Side-chain swaps in a nanobody designed against the ATP synthase epsilon chain

The target was the ATP synthase epsilon chain: MNKIIRVKIVTPTSIVFDQEAQEVTMHGELGEFGVLPGHELLISSLKAGLTKITVGNSVLKYFVYSGLAEVTKTNVNIVTEFAVDTNNLQTHEIAEKIVLLKKEISEEKGETKNDIIKLDIARYESLLACFE

The starting nanobody, numbered sequentially and not by an antibody scheme, was: QLQLQESGPGLVKPSETLSLTCTVSGGSISSGVHWWGWIRQPPGKGLEWIGDIYVSGVASYNPSLENRVTISVDTSKNQFSLKLSSVTAADTAVYYCARDPWSYSDFNELLVRGQGTLVTVSS

Predicted starting complex, target first:
């Protein structure tokens, strides 16, 4: 019987990932770390990077900008405000989103909405950096 | 040390195209995630963001100029360029090439840029 962990990635608006997996690699405050079934209890803050999840013979990749990972022997729960499925994503699509956001901010006059758009630009720029 | 240097004609006739090249040295234009672009300062006025380009060729432009502006990148020469068509006297300014001019235009000390080149539009 292969050992498994349940990996969940949750945003305020959706469950982005919820599957059984063999391994997950994440980016913590102190560096990149991997979790296998039976891992010690851990709560870690996450930095921007690709979360890599091994499911069978495949490695699935999800960008996480920030958040928390709660690790138990059988579960990894990732809670974040921004996560993107990158498995079929191309860099030109990310760059085009950034261009649209730049246009949106140049047309927006409210400071609070400008700050939200600036945060989204930073998130997509950080995502683009993962494809180098 | 990363360095940016503008080159091109300092005098352009009205209705013609302003053309500038920025040569990047001390680092690769393809390295990292950066937007390469242009800002300008007309005499007695503040800085104006013109536009920038990501190495893939995806560009963003100031809406007030987008009908007349083209920014291009040539990674083999480690250069990027500006073309501004149909110029008038209002386009007379000091032109700067810069790294990430959108992100750092509010923090002039942190902006990685060239020394600037004056382009005069005159008969």
């Amino acid at each position: 019987m292969n050992k498994i962990i349940r990996v969940k990635i949750v945003t305020p608006t959706s469950i982005v990932f919820d599957q059984e997996a063999q391994e997950v690699t994440m980016h913590g405050e102190l560096g990149e770390f991997g979790v296998l079934p039976g891992h010690e209890l851990l709560i870690s803050s996450l930095k921007a990077g690709l979360t890599k999840i091994t499911v069978g013979n495949s490695v699935l990749k999800y960008f996480v900008y920030s958040g928390l990972a709660e690790v138990t022997k059988t579960n990894v729960n990732i809670v974040t405000e921004f996560a993107v499925d990158t498995n079929n994503l191309q860099t030109h699509e990310i760059a085009e989103k950034i261009v649209l956001l730049k246009k949106e901010i140049s047309e927006e006059k409210g400071e609070t909405k400008n700050d939200i758009i600036k945060l989204d630009i930073a998130r997509y720029e950080s995502l683009l950096a993962c494809f180098e | 040390q990363l360095q940016l240097q503008e080159s091109g004609p300092g005098l352009v006739k009205p209705s013609e195209t302003l053309s500038l090249t920025c040569t990047v040295s001390g680092g690769s234009i393809s390295s990292g995630v950066h937007w390469w672009g242009w800002i300008r300062q007309p005499p007695g006025k503040g800085l104006e963001w013109i536009g920038d380009i990501y190495v893939s060729g995806v560009a963003s432009y100031n809406p007030s100029l987008e009908n007349r502006v083209t920014i291009s990148v040539d990674t083999s020469k480690n250069q990027f360029s500006l073309k501004l068509s149909s110029v008038t006297a209002a386009d007379t300014a000091v032109y700067y090439c810069a790294r990430d001019p959108w992100s750092y235009s509010d923090f002039n000390e942190l902006l990685v840029r060239g020394q600037g080149t004056l382009v005069t539009v005159s008969s």

All structures and binding outcomes described here were computed, and none was measured experimentally.

Trial 1 changed binder glycine 32 to alanine in CDR1 and serine 60 to threonine in CDR2. Gly32 had grazed target Glu132, while Ser60 had rested on target Val99 and hydrogen-bonded to Lys102. Predicted affinity declined, and the starting sequence remained the working design. Ala32 brushed target Thr91, Leu128 and Phe131, and Thr60 met Lys102 without the hydrogen bond. That loss may have mattered, but the trial did not separate the swaps.

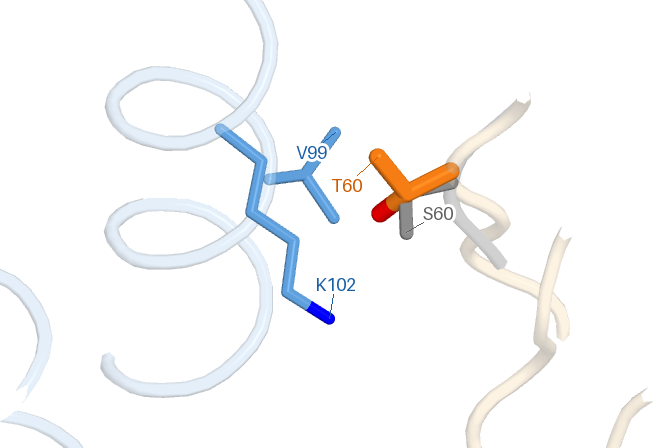
Serine 60 to threonine beside target Val99 and Lys102, with the old side chain gray, the new one orange and target residues blue. Only one of the repeated predictions is pictured each time, with dashes for its possible hydrogen bonds; the text counts only contacts that most of the models share.

Trial 2 changed tryptophan 35 to proline in CDR1. Trp35 had lain against Ala95, Ile98 and Val99, a nonpolar patch on a target helix. The predicted effect was much weaker binding, and the swap was dropped. Pro35 only grazed target Lys102, and binder Ser60 lost its hydrogen bond to that lysine. The small proline ring probably left the patch uncovered and may also have strained the backbone.

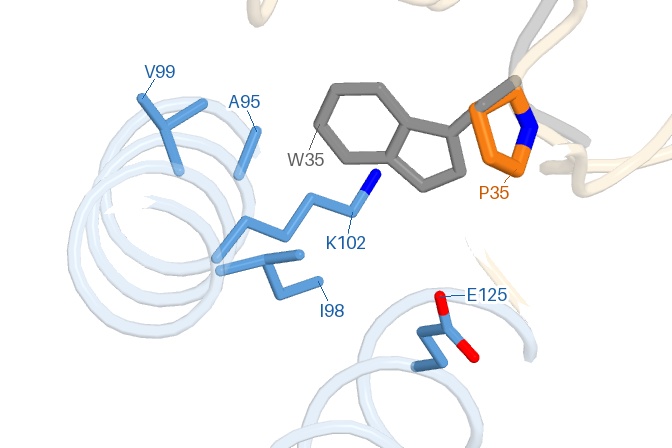
Tryptophan 35 to proline, with target Ala95, Ile98, Val99 and Lys102.

Trial 3 changed tryptophan 35 to phenylalanine, again replacing the ring on target Ala95, Ile98 and Val99. The binding prediction favored the variant, which became the working design. Phe35 kept those contacts and added target Leu128, although neighboring binder residues lost some packing and binder Asp100 approached the like-charged target Glu125. The smaller aromatic ring seemed to fit the nonpolar surface more comfortably.

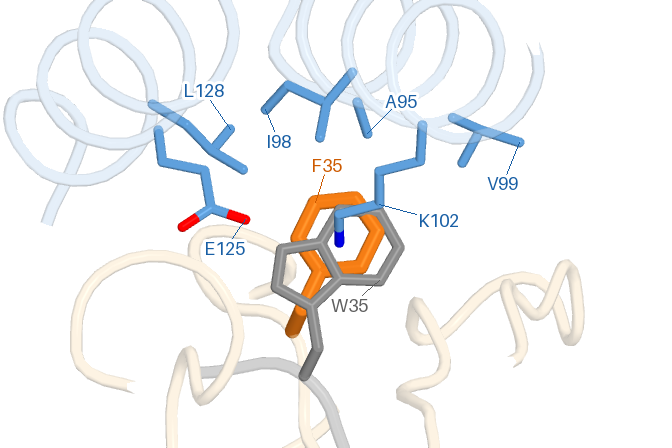
Tryptophan 35 to phenylalanine, with target Ala95, Ile98, Val99 and Leu128.

Trial 4 changed valine 58 to leucine and alanine 59 to threonine, both in CDR2. Val58 had touched target Val99, whereas Ala59 had no consistent partner. Computed affinity moved upward, and both swaps were carried forward. Leu58 spread across target Ala95, Glu96 and Val99, while Thr59 only skimmed Val99. The longer reach of leucine was a plausible explanation, though neither swap was tested alone.

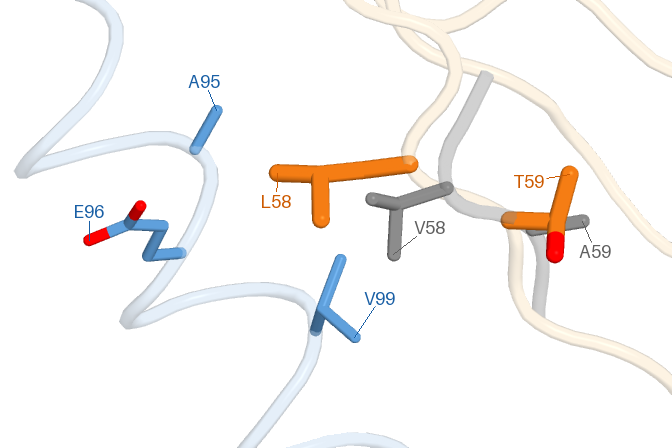
Valine 58 to leucine and alanine 59 to threonine, with target Ala95, Glu96 and Val99.

Trial 5 changed tyrosine 54 to alanine in CDR2. Tyr54 had hydrogen-bonded to target Thr91 and leaned on Ala95. The target was predicted to be bound far less well than by the working design, so Tyr54 stayed. Ala54 made no lasting contact, and the binder shifted, with Val33 leaving target Phe131 and Glu132, and Phe35 leaving target Leu128. The ring at position 54 apparently helped to seat the wider interface.

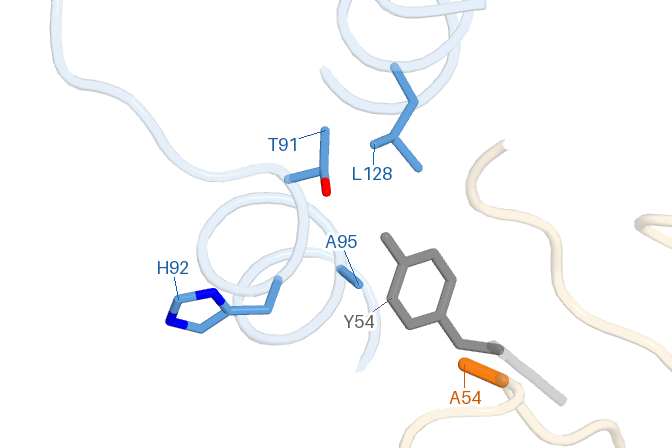
Tyrosine 54 to alanine, with target Thr91, His92, Ala95 and Leu128.

Trial 6 changed serine 103 to proline in CDR3, where Ser103 had hydrogen-bonded to target Glu125. The binder's modelled hold on the target was essentially unchanged, and the swap was not kept. Pro103 had no stable partner, but binder Tyr104 reached target Lys118 and binder Asp106 hydrogen-bonded to target Tyr65. Either the serine's bond contributed little or the new contacts offset its loss.

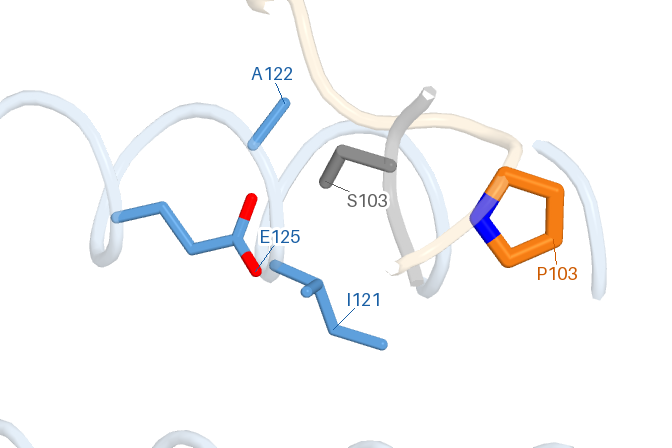
Serine 103 to proline, with target Ile121, Ala122 and Glu125.

Trial 7 changed phenylalanine 35 to valine. Phe35 had covered target Ala95, Ile98, Val99 and Leu128. For this variant, predicted affinity fell sharply, and Phe35 was retained. Val35 made only glancing contact with target Lys102, the binder moved, and its Tyr54 lost the hydrogen bond to target Thr91. Valine, although nonpolar, was probably too short to reach the patch.

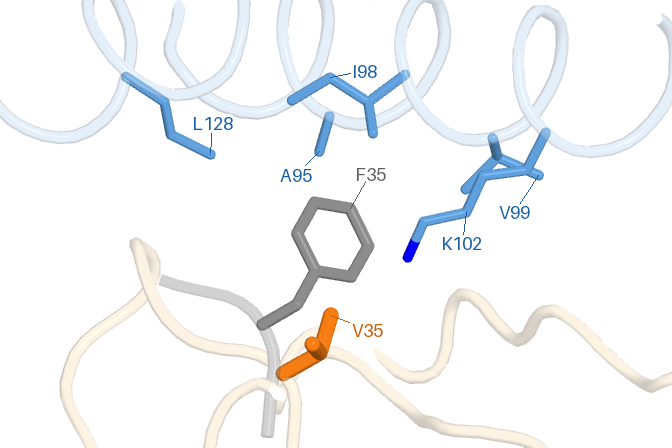
Phenylalanine 35 to valine, with target Ala95, Ile98, Val99, Lys102 and Leu128.

Trial 8 changed glycine 32 to alanine on its own. Gly32 had lightly touched target Thr91 and Leu128. Binding was expected to be neither stronger nor weaker, and glycine stayed. Ala32 settled against target Thr91, while binder Phe35 lost contact with target Leu128, perhaps an even trade. The result cast suspicion on Thr60 in trial 1, although the working design had changed since then.

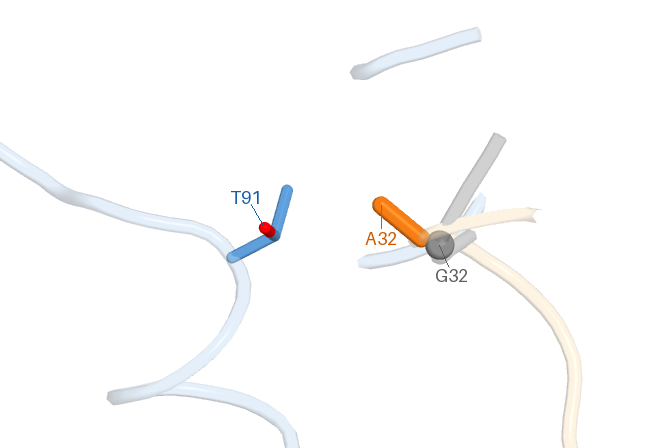
Glycine 32 to alanine, with target Thr91.

Trial 9 changed glycine 32 to isoleucine, placing a larger side chain where glycine had skimmed target Thr91 and Leu128. In predicted binding it tied with the working design, which was kept. Ile32 rested on target Thr91, and binder Ser56 gained a hydrogen bond to target His92. The position appeared to have room for bulk without rewarding it.

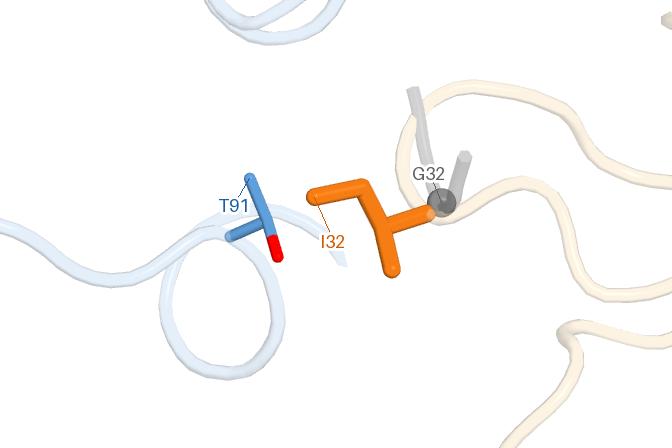
Glycine 32 to isoleucine, with target Thr91.

Trial 10 changed threonine 59 to isoleucine. Thr59 had made marginal contact with target Val99. Computed affinity did not move appreciably, and threonine remained. Ile59 was just as loosely engaged with Val99, and the hydrogen bond from binder Ser56 to target His92 appeared again. Position 59 probably touched the target too lightly for its polarity to matter.

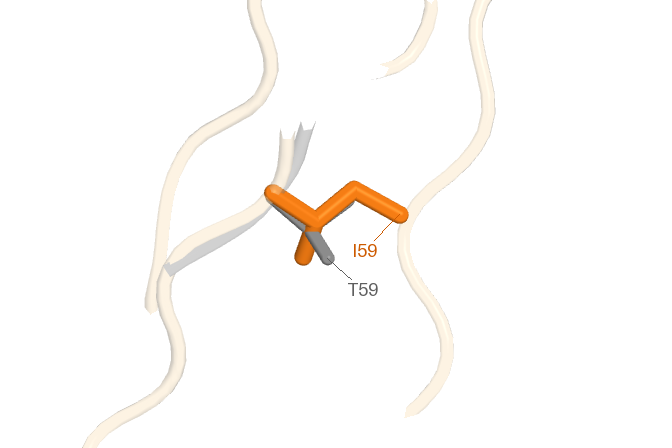
Threonine 59 to isoleucine, with no target residue near enough to be drawn.

Trial 11 changed tyrosine 54 to histidine, replacing the side chain that lay on target Ala95 and hydrogen-bonded to Thr91. The target was predicted to be bound about as well as before, and the working design kept Tyr54. His54 preserved the Ala95 contact without the hydrogen bond. Set beside the alanine result, this suggested that the ring mattered more than the bond to Thr91.

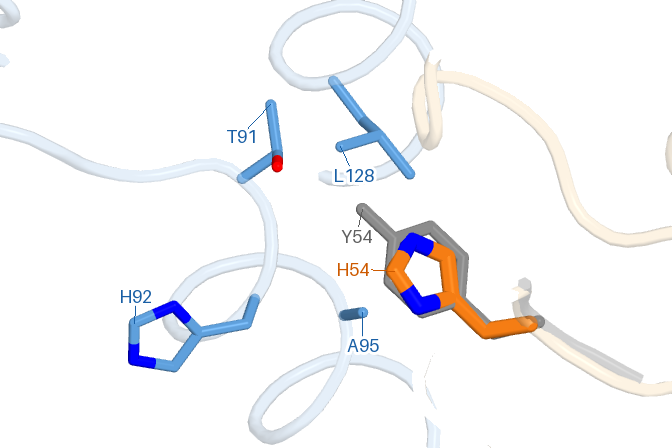
Tyrosine 54 to histidine, with target Thr91, His92, Ala95 and Leu128.

Trial 12 changed phenylalanine 35 to tryptophan, restoring the starting residue where Phe35 had met target Ala95, Ile98, Val99 and Leu128. The modelled hold on the target was weaker, so Phe35 stayed. Trp35 touched the same residues, and binder Tyr54 gained contact with target Leu128, so the contacts did not explain the decline. The result agreed with trial 3, and the larger ring may simply have fitted less well.

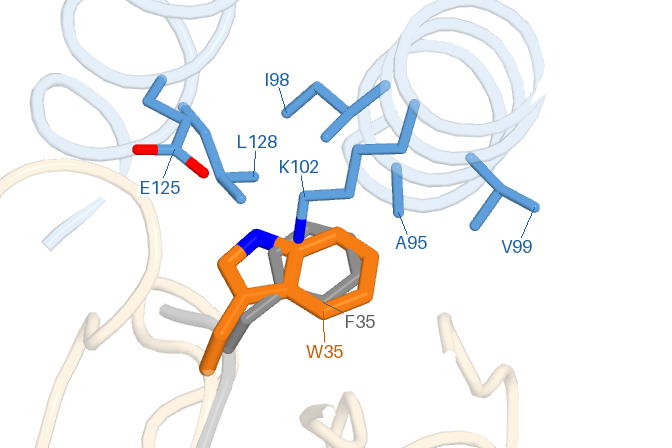
Phenylalanine 35 to tryptophan, with target Ala95, Ile98, Val99 and Leu128.

Trial 13 changed serine 103 to asparagine, exchanging the residue hydrogen-bonded to target Glu125 for a longer polar one. Predicted affinity held steady, and serine was retained. Asn103 made no persistent contact with the target. As no compensating contacts appeared this time, the bond to Glu125 was probably worth little.

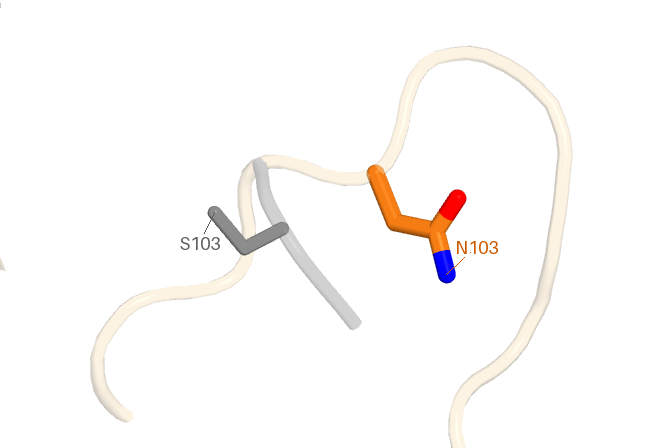
Serine 103 to asparagine, with the old binder laid onto the new pose and no target residue near enough to be drawn.

Trial 14 changed valine 33 to threonine in CDR1. Val33 had sat against Phe131 and Glu132 at the end of the target chain. The predicted effect was stronger binding, and Thr33 entered the working design. It kept both contacts and added a hydrogen bond to Glu132. Threonine has nearly the shape of valine, so it probably supplied a hydroxyl to this acidic residue without disturbing the fit.

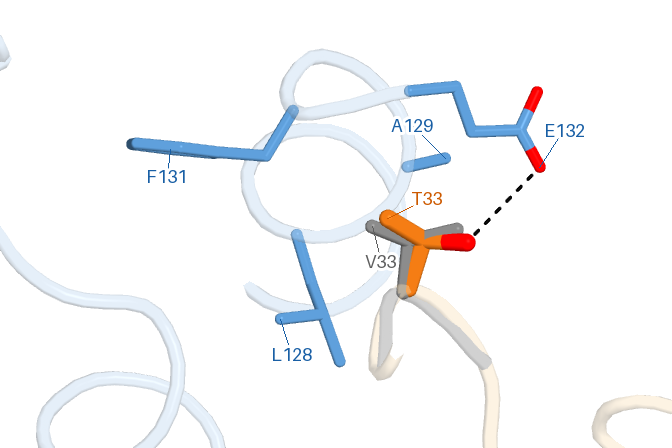
Valine 33 to threonine, with target Leu128, Ala129, Phe131 and Glu132.

Trial 15 changed phenylalanine 35 to arginine and leucine 58 to phenylalanine. Phe35 had contacted target Ala95, Ile98, Val99 and Leu128, and Leu58 had contacted Ala95, Glu96 and Val99. The binding prediction favored the working design by a wide margin, and both swaps were dropped. The variant could not be placed reliably, so its contacts were unknown. A charge on the nonpolar patch was a plausible cause, but crowding by Phe58 could not be excluded.

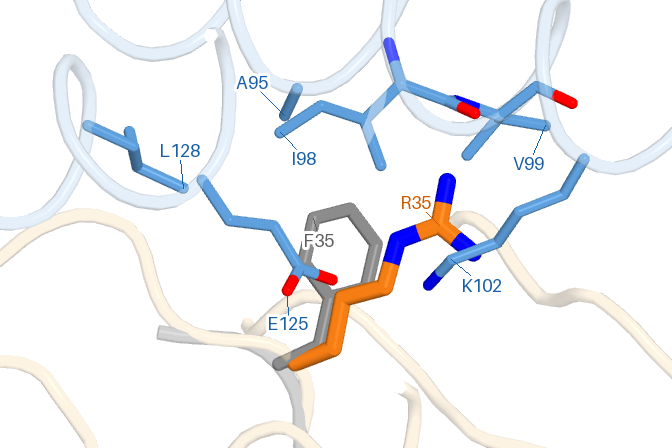
Phenylalanine 35 to arginine, with the variant laid onto the earlier design's pose beside target Ala95, Ile98, Val99 and Leu128.

Trial 16 changed histidine 34 to arginine in CDR1. His34 had hydrogen-bonded to target Glu132. Computed affinity stayed about level, and histidine was kept. Arg34 formed a salt bridge with the same glutamate. The added attraction may have been cancelled by the cost of ordering a long side chain and stripping water from the charges.

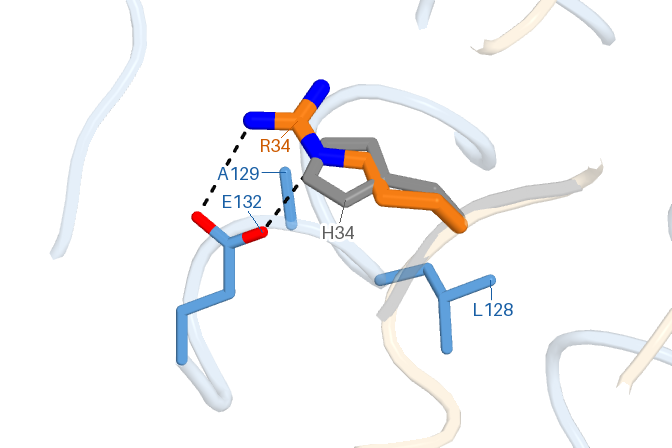
Histidine 34 to arginine, with target Leu128, Ala129 and Glu132.

Trial 17 changed serine 60 to arginine. Ser60 had nestled against target Lys102. The target was predicted to be bound far more poorly than by the working design, and the swap was rejected. No dependable model of the complex emerged to show new contacts. A long, positive side chain beside Lys102 could have caused both crowding and repulsion.

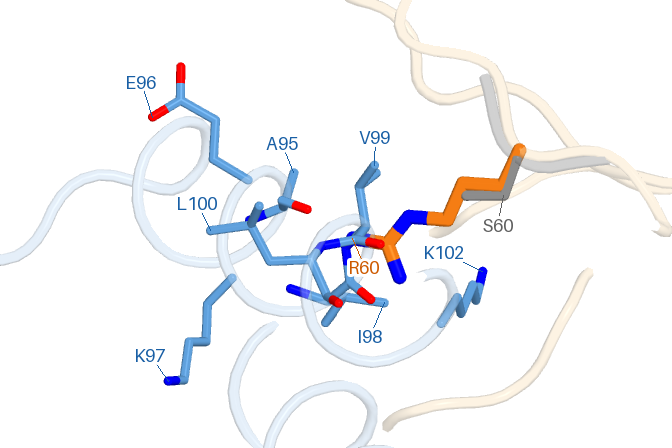
Serine 60 to arginine, with the variant laid onto the earlier design's pose beside target Ala95 through Leu100 and Lys102.

Trial 18 changed threonine 33 to isoleucine and histidine 34 to arginine. Both old residues had hydrogen-bonded to target Glu132, and Thr33 had also pressed against Phe131 and Glu132. The binder's predicted hold was much weaker, and neither swap was kept. Ile33 lay against target Leu128, Ala129 and Phe131, Arg34 merely brushed Leu128 and Ala129, and neither engaged Glu132. Because Arg34 alone had been neutral, the larger, nonpolar Ile33 was the likely cause, by itself or in combination with the arginine.

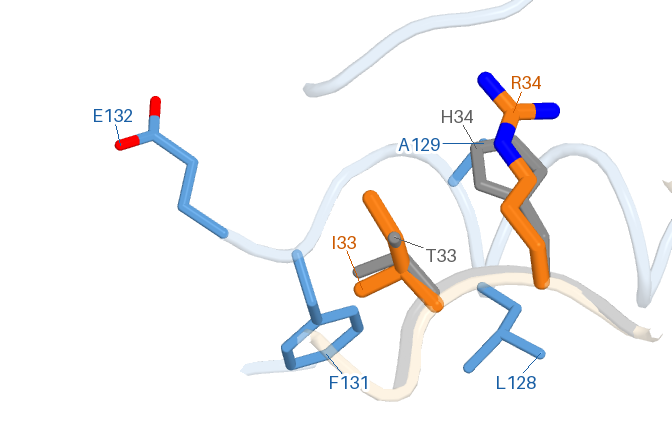
Threonine 33 to isoleucine and histidine 34 to arginine, with target Leu128, Ala129, Phe131 and Glu132.

The best design overall was the one from trial 14. It carried Thr33, Phe35, Leu58 and Thr59, had a confidently modelled interface, and was predicted to bind far better than the start. Its sequence was: QLQLQESGPGLVKPSETLSLTCTVSGGSISSGTHFWGWIRQPPGKGLEWIGDIYVSGLTSYNPSLENRVTISVDTSKNQFSLKLSSVTAADTAVYYCARDPWSYSDFNELLVRGQGTLVTVSS

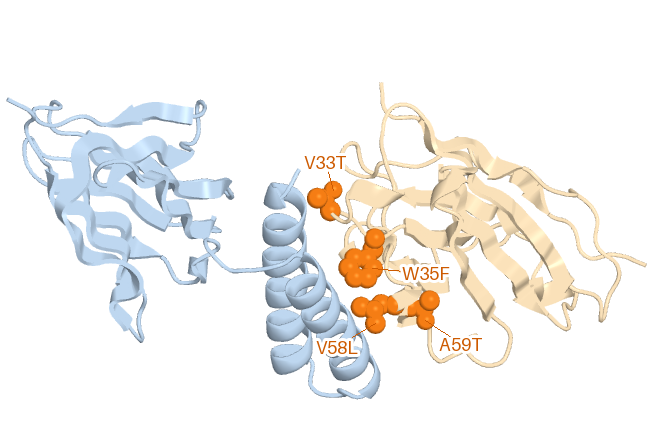
The whole final complex, with the target pale blue, the binder pale orange and the side chains that differ from the start as orange spheres.

Taken together, the predictions favored a binder that covered the target's nonpolar helical surface at Ala95, Ile98, Val99 and Leu128 and offered polar partners to Glu132. At binder position 35 they preferred phenylalanine, with tryptophan behind it and valine and proline far behind. Position 54 appeared to need a ring on target Ala95, either tyrosine or histidine. Leucine at 58 extended the coverage, although its benefit was seen only together with Thr59. Toward target Glu132, the predictions favored threonine at 33 and accepted histidine or arginine at 34.

In the final model, binder Asp52 formed a salt bridge with target Lys102, and binder Trp102 lay against target Lys102, Ile105, Lys118 and Ile121, but neither was varied. Single swaps at binder positions 32, 59 and 103 made little predicted difference, even when contacts were gained or lost. The choices to avoid, according to the predictions, were removing the aromatic ring at 35 or 54, placing a large positive side chain at 60 beside target Lys102 and, probably, putting a bulkier nonpolar residue at 33.